# Tuning a minibinder against a Streptomyces PBS lyase

The target is a PBS lyase from Streptomyces, or possibly one domain of it. Its binding site is a mostly helical surface where an exposed tryptophan and phenylalanine lie among polar and charged side chains, many of them acidic.

Target sequence: MTSDAGTGPRTDRTGSDRSASVRDAASDSWSVRAAAGRRLAADAEVPEVAAVLSRLLLDAHDTFVTQETAEALLLRGDVPGLRLVLAALATADAETGDQIQCAIVNMCEQSQEDIEHLAELAAALVSDPDAGVREEARGLLGAGR

Starting minibinder, 67 residues: SPPKVNFTDADKEYFRDFIRRKAERAGVEGLVEALDGLLEELAADGDSPSVVWKAVQRTVREAKARQ

Co-folded model of the target and the binder:
Amino acid sequence: MTSDAGTGPRTDRTGSDRSASVRDAASDSWSVRAAAGRRLAADAEVPEVAAVLSRLLLDAHDTFVTQETAEALLLRGDVPGLRLVLAALATADAETGDQIQCAIVNMCEQSQEDIEHLAELAAALVSDPDAGVREEARGLLGAGR
Amino acid sequence: SPPKVNFTDADKEYFRDFIRRKAERAGVEGLVEALDGLLEELAADGDSPSVVWKAVQRTVREAKARQ
Repeated sequence: MTSDAGTGPRTDRTGSDRSASVRDAASDSWSVRAAAGRRLAADAEVPEVAAVLSRLLLDAHDTFVTQETAEALLLRGDVPGLRLVLAALATADAETGDQIQCAIVNMCEQSQEDIEHLAELAAALVSDPDAGVREEARGLLGAGR
Repeated sequence: SPPKVNFTDADKEYFRDFIRRKAERAGVEGLVEALDGLLEELAADGDSPSVVWKAVQRTVREAKARQ
């Protein structure tokens, strides 16, 4: 492998993988959509990708796709990932919202360190421009401790 | 109830990977084998992915509680 850190060679490979994942996110197959959600989570800060991830979090056909996408975003361990999860939770119907909540709970139950890290991320989101994100972040801070 | 679905080979591979990931995170010995057996039963019935997920999560949660 002769790829070097740089814009050109990495862009060629990364762009191809991203494009394929965006196409897969629209597949009729739940497993293809779930795999796309897992791969796309790394690019959650890219606006086009963020929109696709939001759709996968609210997947109307299979809450398994919701669960797998939410977990991948939470495993990022950062504010952009959590923000997308909370934004989706704020607009989800009851079944999808329950699934997203389960994904969050599963991450909290791993260790005290994971609980504290999630609270730090949520604290950054209590001042988010979106009211739904703020409300959900406050809910996490109340439930976390 | 959602209609029964035929799982493709890709669907089955995804479920096997999903089970392996969950068992490894739980750190419970023997859990991969138990979940594989559960998957075989649920896949044979054509159950939806969400039914499979719920059954797996219940099994994992029970196993972790015994740690």

The binder meets the site mainly through its first and third helices. Each round tests one substitution against the current lead, the best design up to that point. All structures and binding effects described here are computed predictions, with no laboratory measurement behind them.

## Round 1: p.Phe7Trp

Problem: Binder Phe7, in the loop before helix 1, rests against target Trp30. What does a larger aromatic ring do here?

Solution: Predicted affinity rises sharply, and p.Phe7Trp joins the current lead. Trp7 keeps the same partner, and its broader ring probably covers it better. Elsewhere, binder Tyr14 leaves target Trp30, while binder Gln57 gains a hydrogen bond to target Asn106.

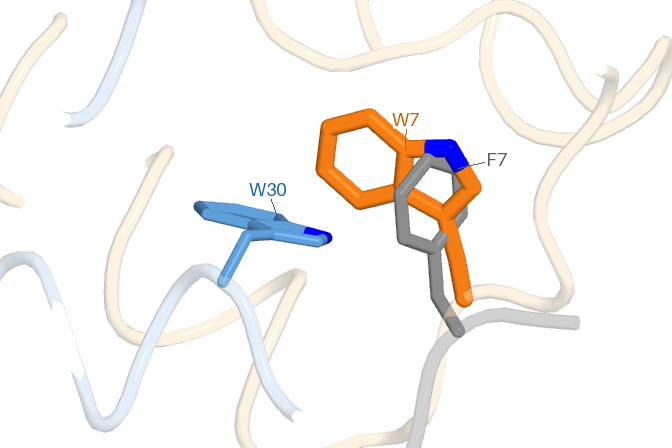
The p.Phe7Trp substitution, with the old side chain in gray, the new one in orange and target Trp30 in blue. Here and below, any dashes link polar atoms that lie close in one sampled model; only those that persist from model to model count as bonds in the text.

## Round 2: p.Ser50Glu

Problem: Binder Ser50, early in helix 3, hydrogen-bonds through its backbone to target Asp62. How does glutamate compare?

Solution: The variant is predicted to bind worse, so serine stays. Glu50 bonds to target Thr63, and the link to Asp62 is gone. A longer, negative side chain may sit poorly near that acidic target residue.

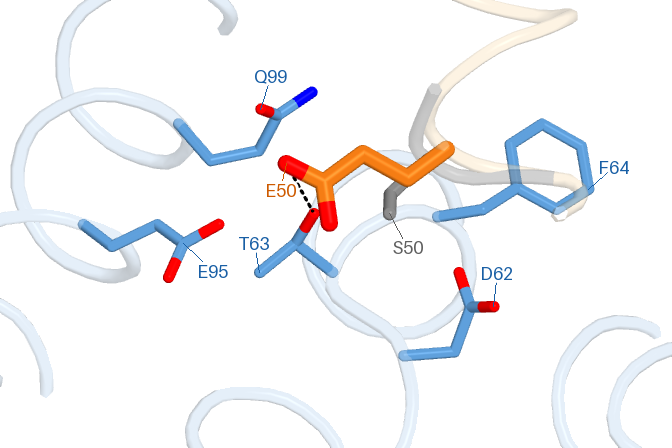
The p.Ser50Glu substitution near target Asp62, Thr63 and Phe64.

## Round 3: p.Arg21Asn

Problem: Binder Arg21, on helix 1, forms a salt bridge with target Glu68 and lies against target Arg38 despite their shared charge. What happens with a short, neutral asparagine?

Solution: The modelled interface deteriorates badly, and the current lead stands. Asn21 makes no lasting target contact, suggesting that the salt bridge and packing outweigh any repulsion. Binder Arg25 also loses its hydrogen bond to target Gln110, and binder Trp53 parts from target Cys102.

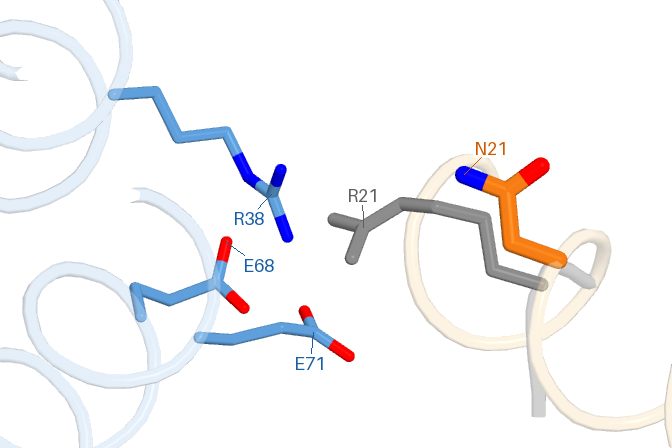
The p.Arg21Asn substitution with target Arg38, Glu68 and Glu71.

## Round 4: p.Ser48Ala

Problem: Binder Ser48, in the loop before helix 3, only grazes target Asp62. Does removing its hydroxyl matter?

Solution: The modelled interface improves, and p.Ser48Ala is carried forward. Ala48 makes the same faint contact, but binder Ser50 gains a side-chain hydrogen bond to target Asp62, while the bond from binder Arg25 to target Gln110 disappears. Alanine may act indirectly, letting the start of helix 3 settle against the target.

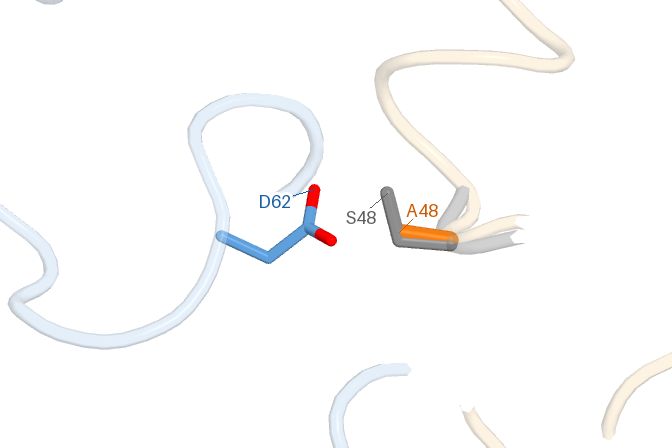
The p.Ser48Ala substitution beside target Asp62.

## Round 5: p.Tyr14Val

Problem: Binder Tyr14, on helix 1, nestles among target Ser31, Ala34, Ala35, Phe64 and Glu68, and hydrogen-bonds to the last. How does valine fare here?

Solution: Predicted affinity falls steeply, so tyrosine remains. Val14 reaches only target Ser31, apparently too short to fill the space, and it has no hydroxyl to offer. Binder Ser50 also loses its side-chain bond to target Asp62, and binder Trp53 leaves target Gln99.

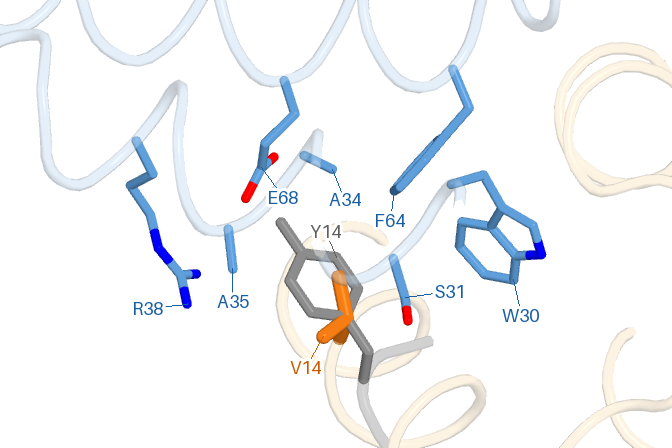
The p.Tyr14Val substitution among target Ser31, Ala34, Ala35, Phe64 and Glu68.

## Round 6: p.Trp53Gln

Problem: Binder Trp53, on helix 3, lies across target Phe64, Gln67, Gln99 and Cys102. What follows when glutamine replaces it?

Solution: Predicted affinity is essentially unchanged, and the current lead keeps tryptophan. Gln53 still contacts target Phe64 and Gln67 and now hydrogen-bonds to Gln99, while binder Lys54 loses a salt bridge with target Glu95. The new bond may offset the losses, and the large ring seems dispensable.

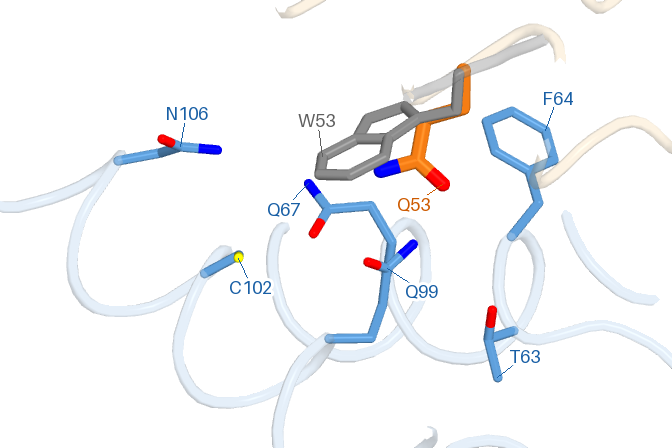
The p.Trp53Gln substitution with target Phe64, Gln67, Gln99 and Cys102.

## Round 7: p.Ala48Asn

Problem: Binder Ala48 brushes target Asp62 from its loop. What is the effect of a larger, polar asparagine?

Solution: The substitution is predicted to destabilize the complex greatly, and alanine stays. Asn48 still hardly meets the target, but binder Ser50 loses both hydrogen bonds to target Asp62, and binder Lys54 loses its bridge to target Glu95. With alanine ahead of both serine and asparagine, a small nonpolar residue may best position the neighbouring helix.

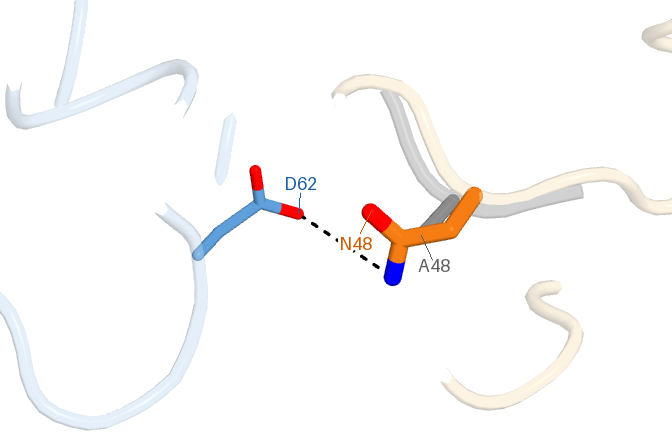
The p.Ala48Asn substitution next to target Asp62.

## Round 8: p.Pro2Arg

Problem: Binder Pro2, in the N-terminal loop, has no consistent partner on the target. Does arginine there make a difference?

Solution: Predicted affinity falls, and the substitution is dropped. Arg2 finds no partner either. Binder Ser50 gains contact with target Thr63 and binder Lys54 loses its bridge to target Glu95, but these distant shifts offer no clear explanation.

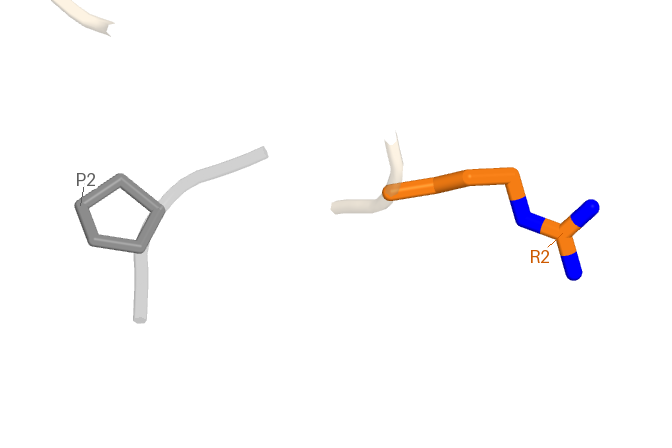
The p.Pro2Arg substitution, with the old binder laid onto the new pose and no target residue close enough to draw.

## Round 9: p.Arg25Leu

Problem: Binder Arg25, late in helix 1, leans on target Met107. How does a hydrophobic leucine behave here?

Solution: This variant is predicted to bind much worse, so arginine is retained. Leu25 contacts target Gln110 instead, binder Phe18 leaves target Glu68, and binder Lys54 loses its bridge to target Glu95. A branched, oily side chain may be a poor match for this largely polar edge.

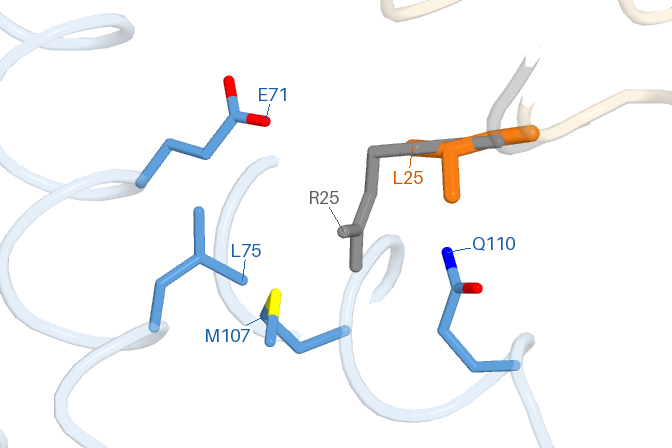
The p.Arg25Leu substitution with target Glu71, Leu75, Met107 and Gln110.

## Round 10: p.Asp11Leu

Problem: Binder Asp11, early in helix 1, touches target Trp30 and hydrogen-bonds to target Ser31. What does leucine, similar in shape but nonpolar, do?

Solution: The modelled interface deteriorates severely, and the current lead is kept. The variant cannot be placed reliably on the target, so its contacts are unknown. Leucine's side chain cannot hydrogen-bond, which suggests that the link to target Ser31 helps anchor the binder.

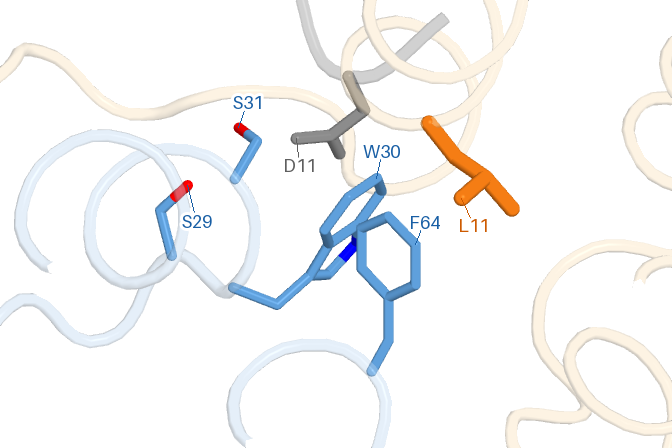
The p.Asp11Leu variant laid onto the earlier design's pose, near target Ser29, Trp30, Ser31 and Phe64.

## Round 11: p.Arg21Glu

Problem: In the current lead, binder Arg21 bridges to target Glu68 and Glu71 while lying against target Arg38. What comes of reversing its charge?

Solution: The reversal is predicted to destabilize the complex and is not adopted. Glu21 pairs with target Arg38 but gives up both glutamates, and helix 3 loses contacts with target Glu95 and Gln99. The replacement bridge may explain why the penalty is milder than with asparagine, which finds no partner.

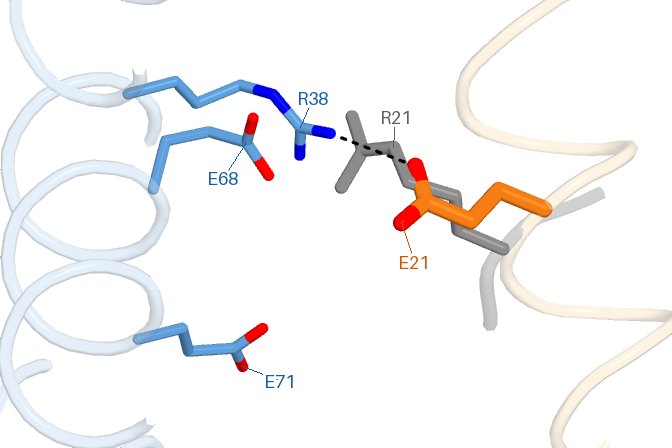
The p.Arg21Glu substitution among target Arg38, Glu68 and Glu71.

## Round 12: p.Arg25Gln

Problem: Binder Arg25 sits against target Met107. How does a polar but uncharged glutamine compare?

Solution: The variant is predicted to bind about as well, leaving the current lead in place. Gln25 only skims target Glu71, and binder Trp53 loses contact with target Gln99. Set beside leucine, this suggests that polarity matters more here than charge or a particular contact.

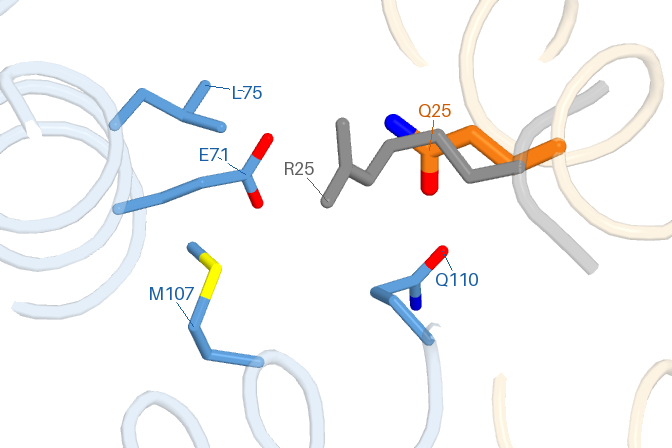
The p.Arg25Gln substitution near target Glu71, Leu75, Met107 and Gln110.

## Round 13: p.Trp53Met

Problem: Binder Trp53 spans target Phe64, Gln67, Gln99 and Cys102. What happens with a slimmer, flexible methionine?

Solution: Predicted affinity rises, and p.Trp53Met enters the current lead. Met53 keeps all those partners except Cys102. It may mould to the surface more easily than a rigid ring, while giving target Phe64 a more hydrophobic neighbour than glutamine does.

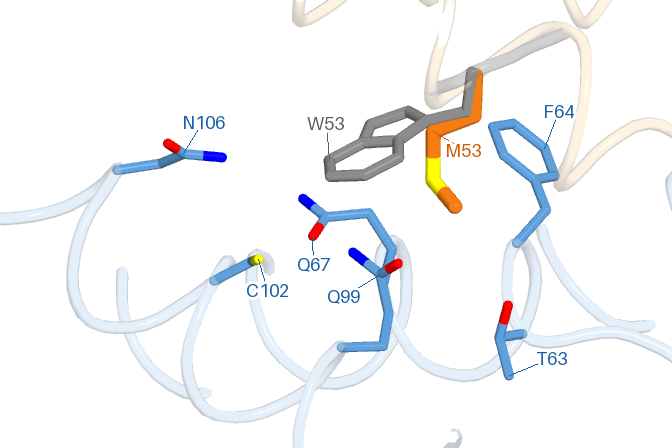
The p.Trp53Met substitution with target Phe64, Gln67, Gln99 and Cys102.

## Round 14: p.Phe18Gln

Problem: Binder Phe18, midway along helix 1, presses against target Phe64 and Glu68. What does exchanging the ring for an amide do?

Solution: The modelled interface deteriorates, so phenylalanine stays. Gln18 keeps target Glu68 but loses Phe64. Binder Arg21 gives up both salt bridges and binder Tyr14 its packing against target Glu68, which now pairs with binder Lys22. The ring probably supplies hydrophobic contact and also holds its neighbours in place.

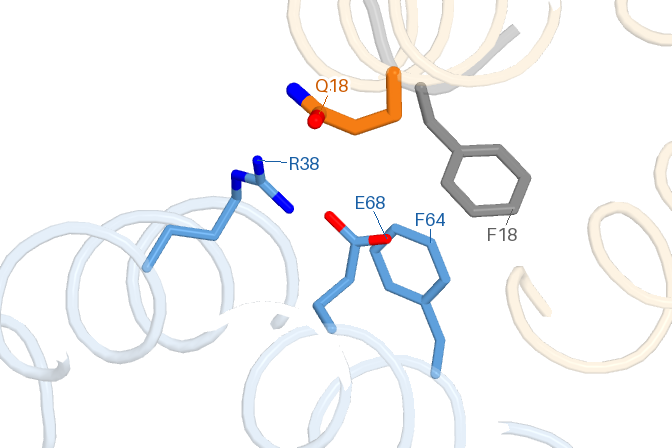
The p.Phe18Gln substitution beside target Arg38, Phe64 and Glu68.

## Round 15: p.Lys22Gln

Problem: Binder Lys22, on helix 1, forms a salt bridge with target Glu71. What is the effect of removing its charge?

Solution: Predicted affinity holds roughly steady, and the current lead is unchanged. Gln22 lightly brushes target Gln67 and Glu71, binder Phe18 shifts from target Glu68 to Gln67, and binder Arg25 meets target Met107. The bridge may add little because binder Arg21 already engages the same glutamate.

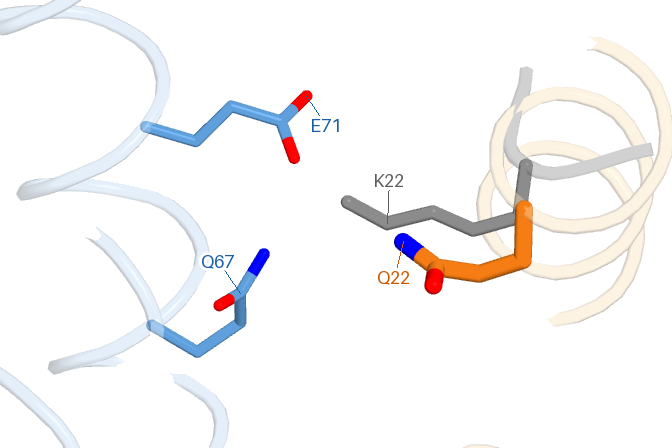
The p.Lys22Gln substitution near target Gln67 and Glu71.

## Round 16: p.Asp11Leu

Problem: Binder Asp11 still touches target Trp30 and bonds to target Ser31. How does leucine fare now that the binder carries Met53?

Solution: Once again predicted affinity falls sharply, and aspartate stays. No dependable binding arrangement emerges, so the change on helix 3 does not appear to make up for the missing polar anchor.

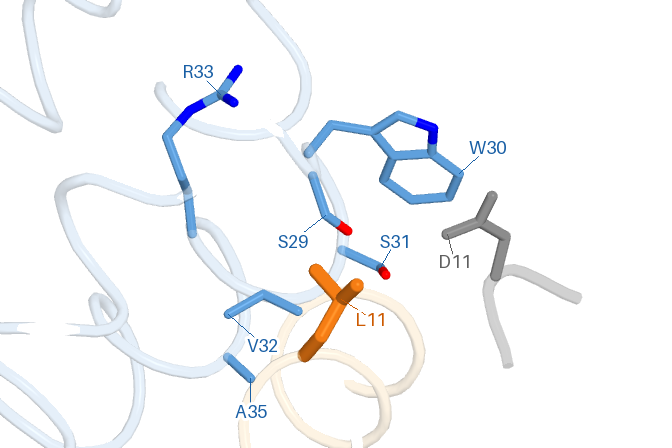
The p.Asp11Leu variant laid onto the earlier design's pose, with target Ser29, Trp30, Ser31 and Val32.

## Round 17: p.Phe18Glu

Problem: Binder Phe18 contacts target Phe64 and Glu68. What does a negative charge do at this position?

Solution: The variant is predicted to bind far worse and is set aside. Glu18 bridges to target Arg38 but loses Phe64 and sits close to the like charges of Glu68 and Glu71. As with glutamine, binder Arg21 loses both bridges and binder Lys22 pairs with target Glu68. Binder Met53 also leaves target Gln99. Repulsion on top of lost ring packing likely explains the heavier penalty.

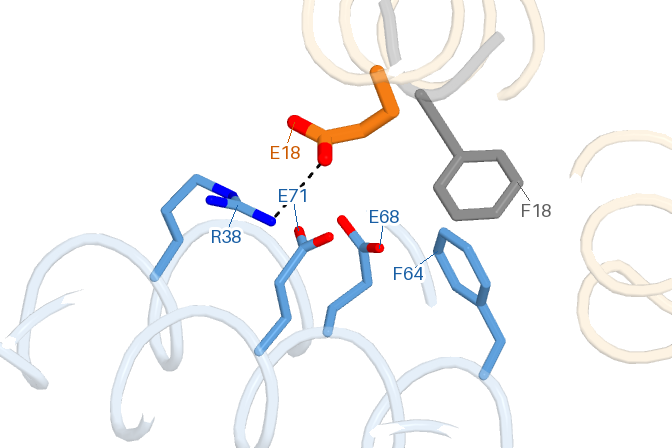
The p.Phe18Glu substitution among target Arg38, Phe64, Glu68 and Glu71.

## What this target wants from a binder

The best design overall is p.Phe7Trp/p.Ser48Ala/p.Trp53Met. It is predicted to bind far better than the start, and its interface is modelled with confidence.

Final sequence: SPPKVNWTDADKEYFRDFIRRKAERAGVEGLVEALDGLLEELAADGDAPSVVMKAVQRTVREAKARQ

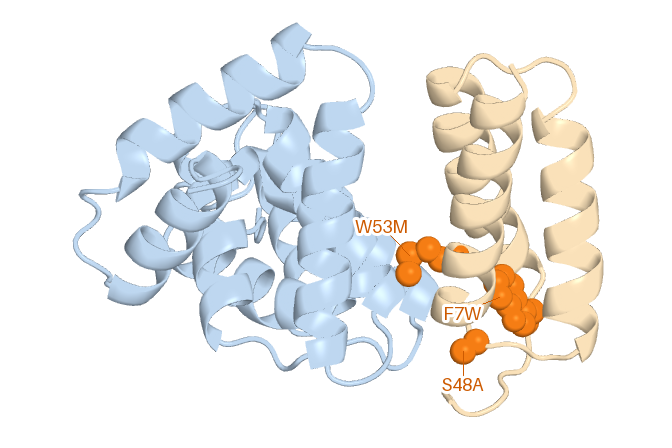
The whole final complex, with the target in pale blue, the binder in pale orange and the side chains of p.Phe7Trp/p.Ser48Ala/p.Trp53Met as orange spheres.

The predictions favor hydrophobic cover for target Trp30 and Phe64. On the binder, that means a broad tryptophan at position 7, aromatic rings at 14 and 18, and a flexible methionine at 53. Binder Phe15 and Pro49 touch both target rings too, though neither is varied here.

They also favor specific polar partners around that core: binder Asp11 for target Ser31, the hydroxyl of binder Tyr14 for target Glu68, and the long, positive binder Arg21 for target Glu68 and Glu71. Binder Ser50 holds target Asp62, apparently helped by a small alanine at 48. Binder positions 22 and 25 are more forgiving, each accepting glutamine.

The binder changes to avoid, by these predictions, are leucine at 11 or 25, loss of the ring at 14 or 18, asparagine at 21 or 48, and glutamate at 18, 21 or 50, where acidic target residues are close. Arginine at 2 is also disfavored, for no evident reason.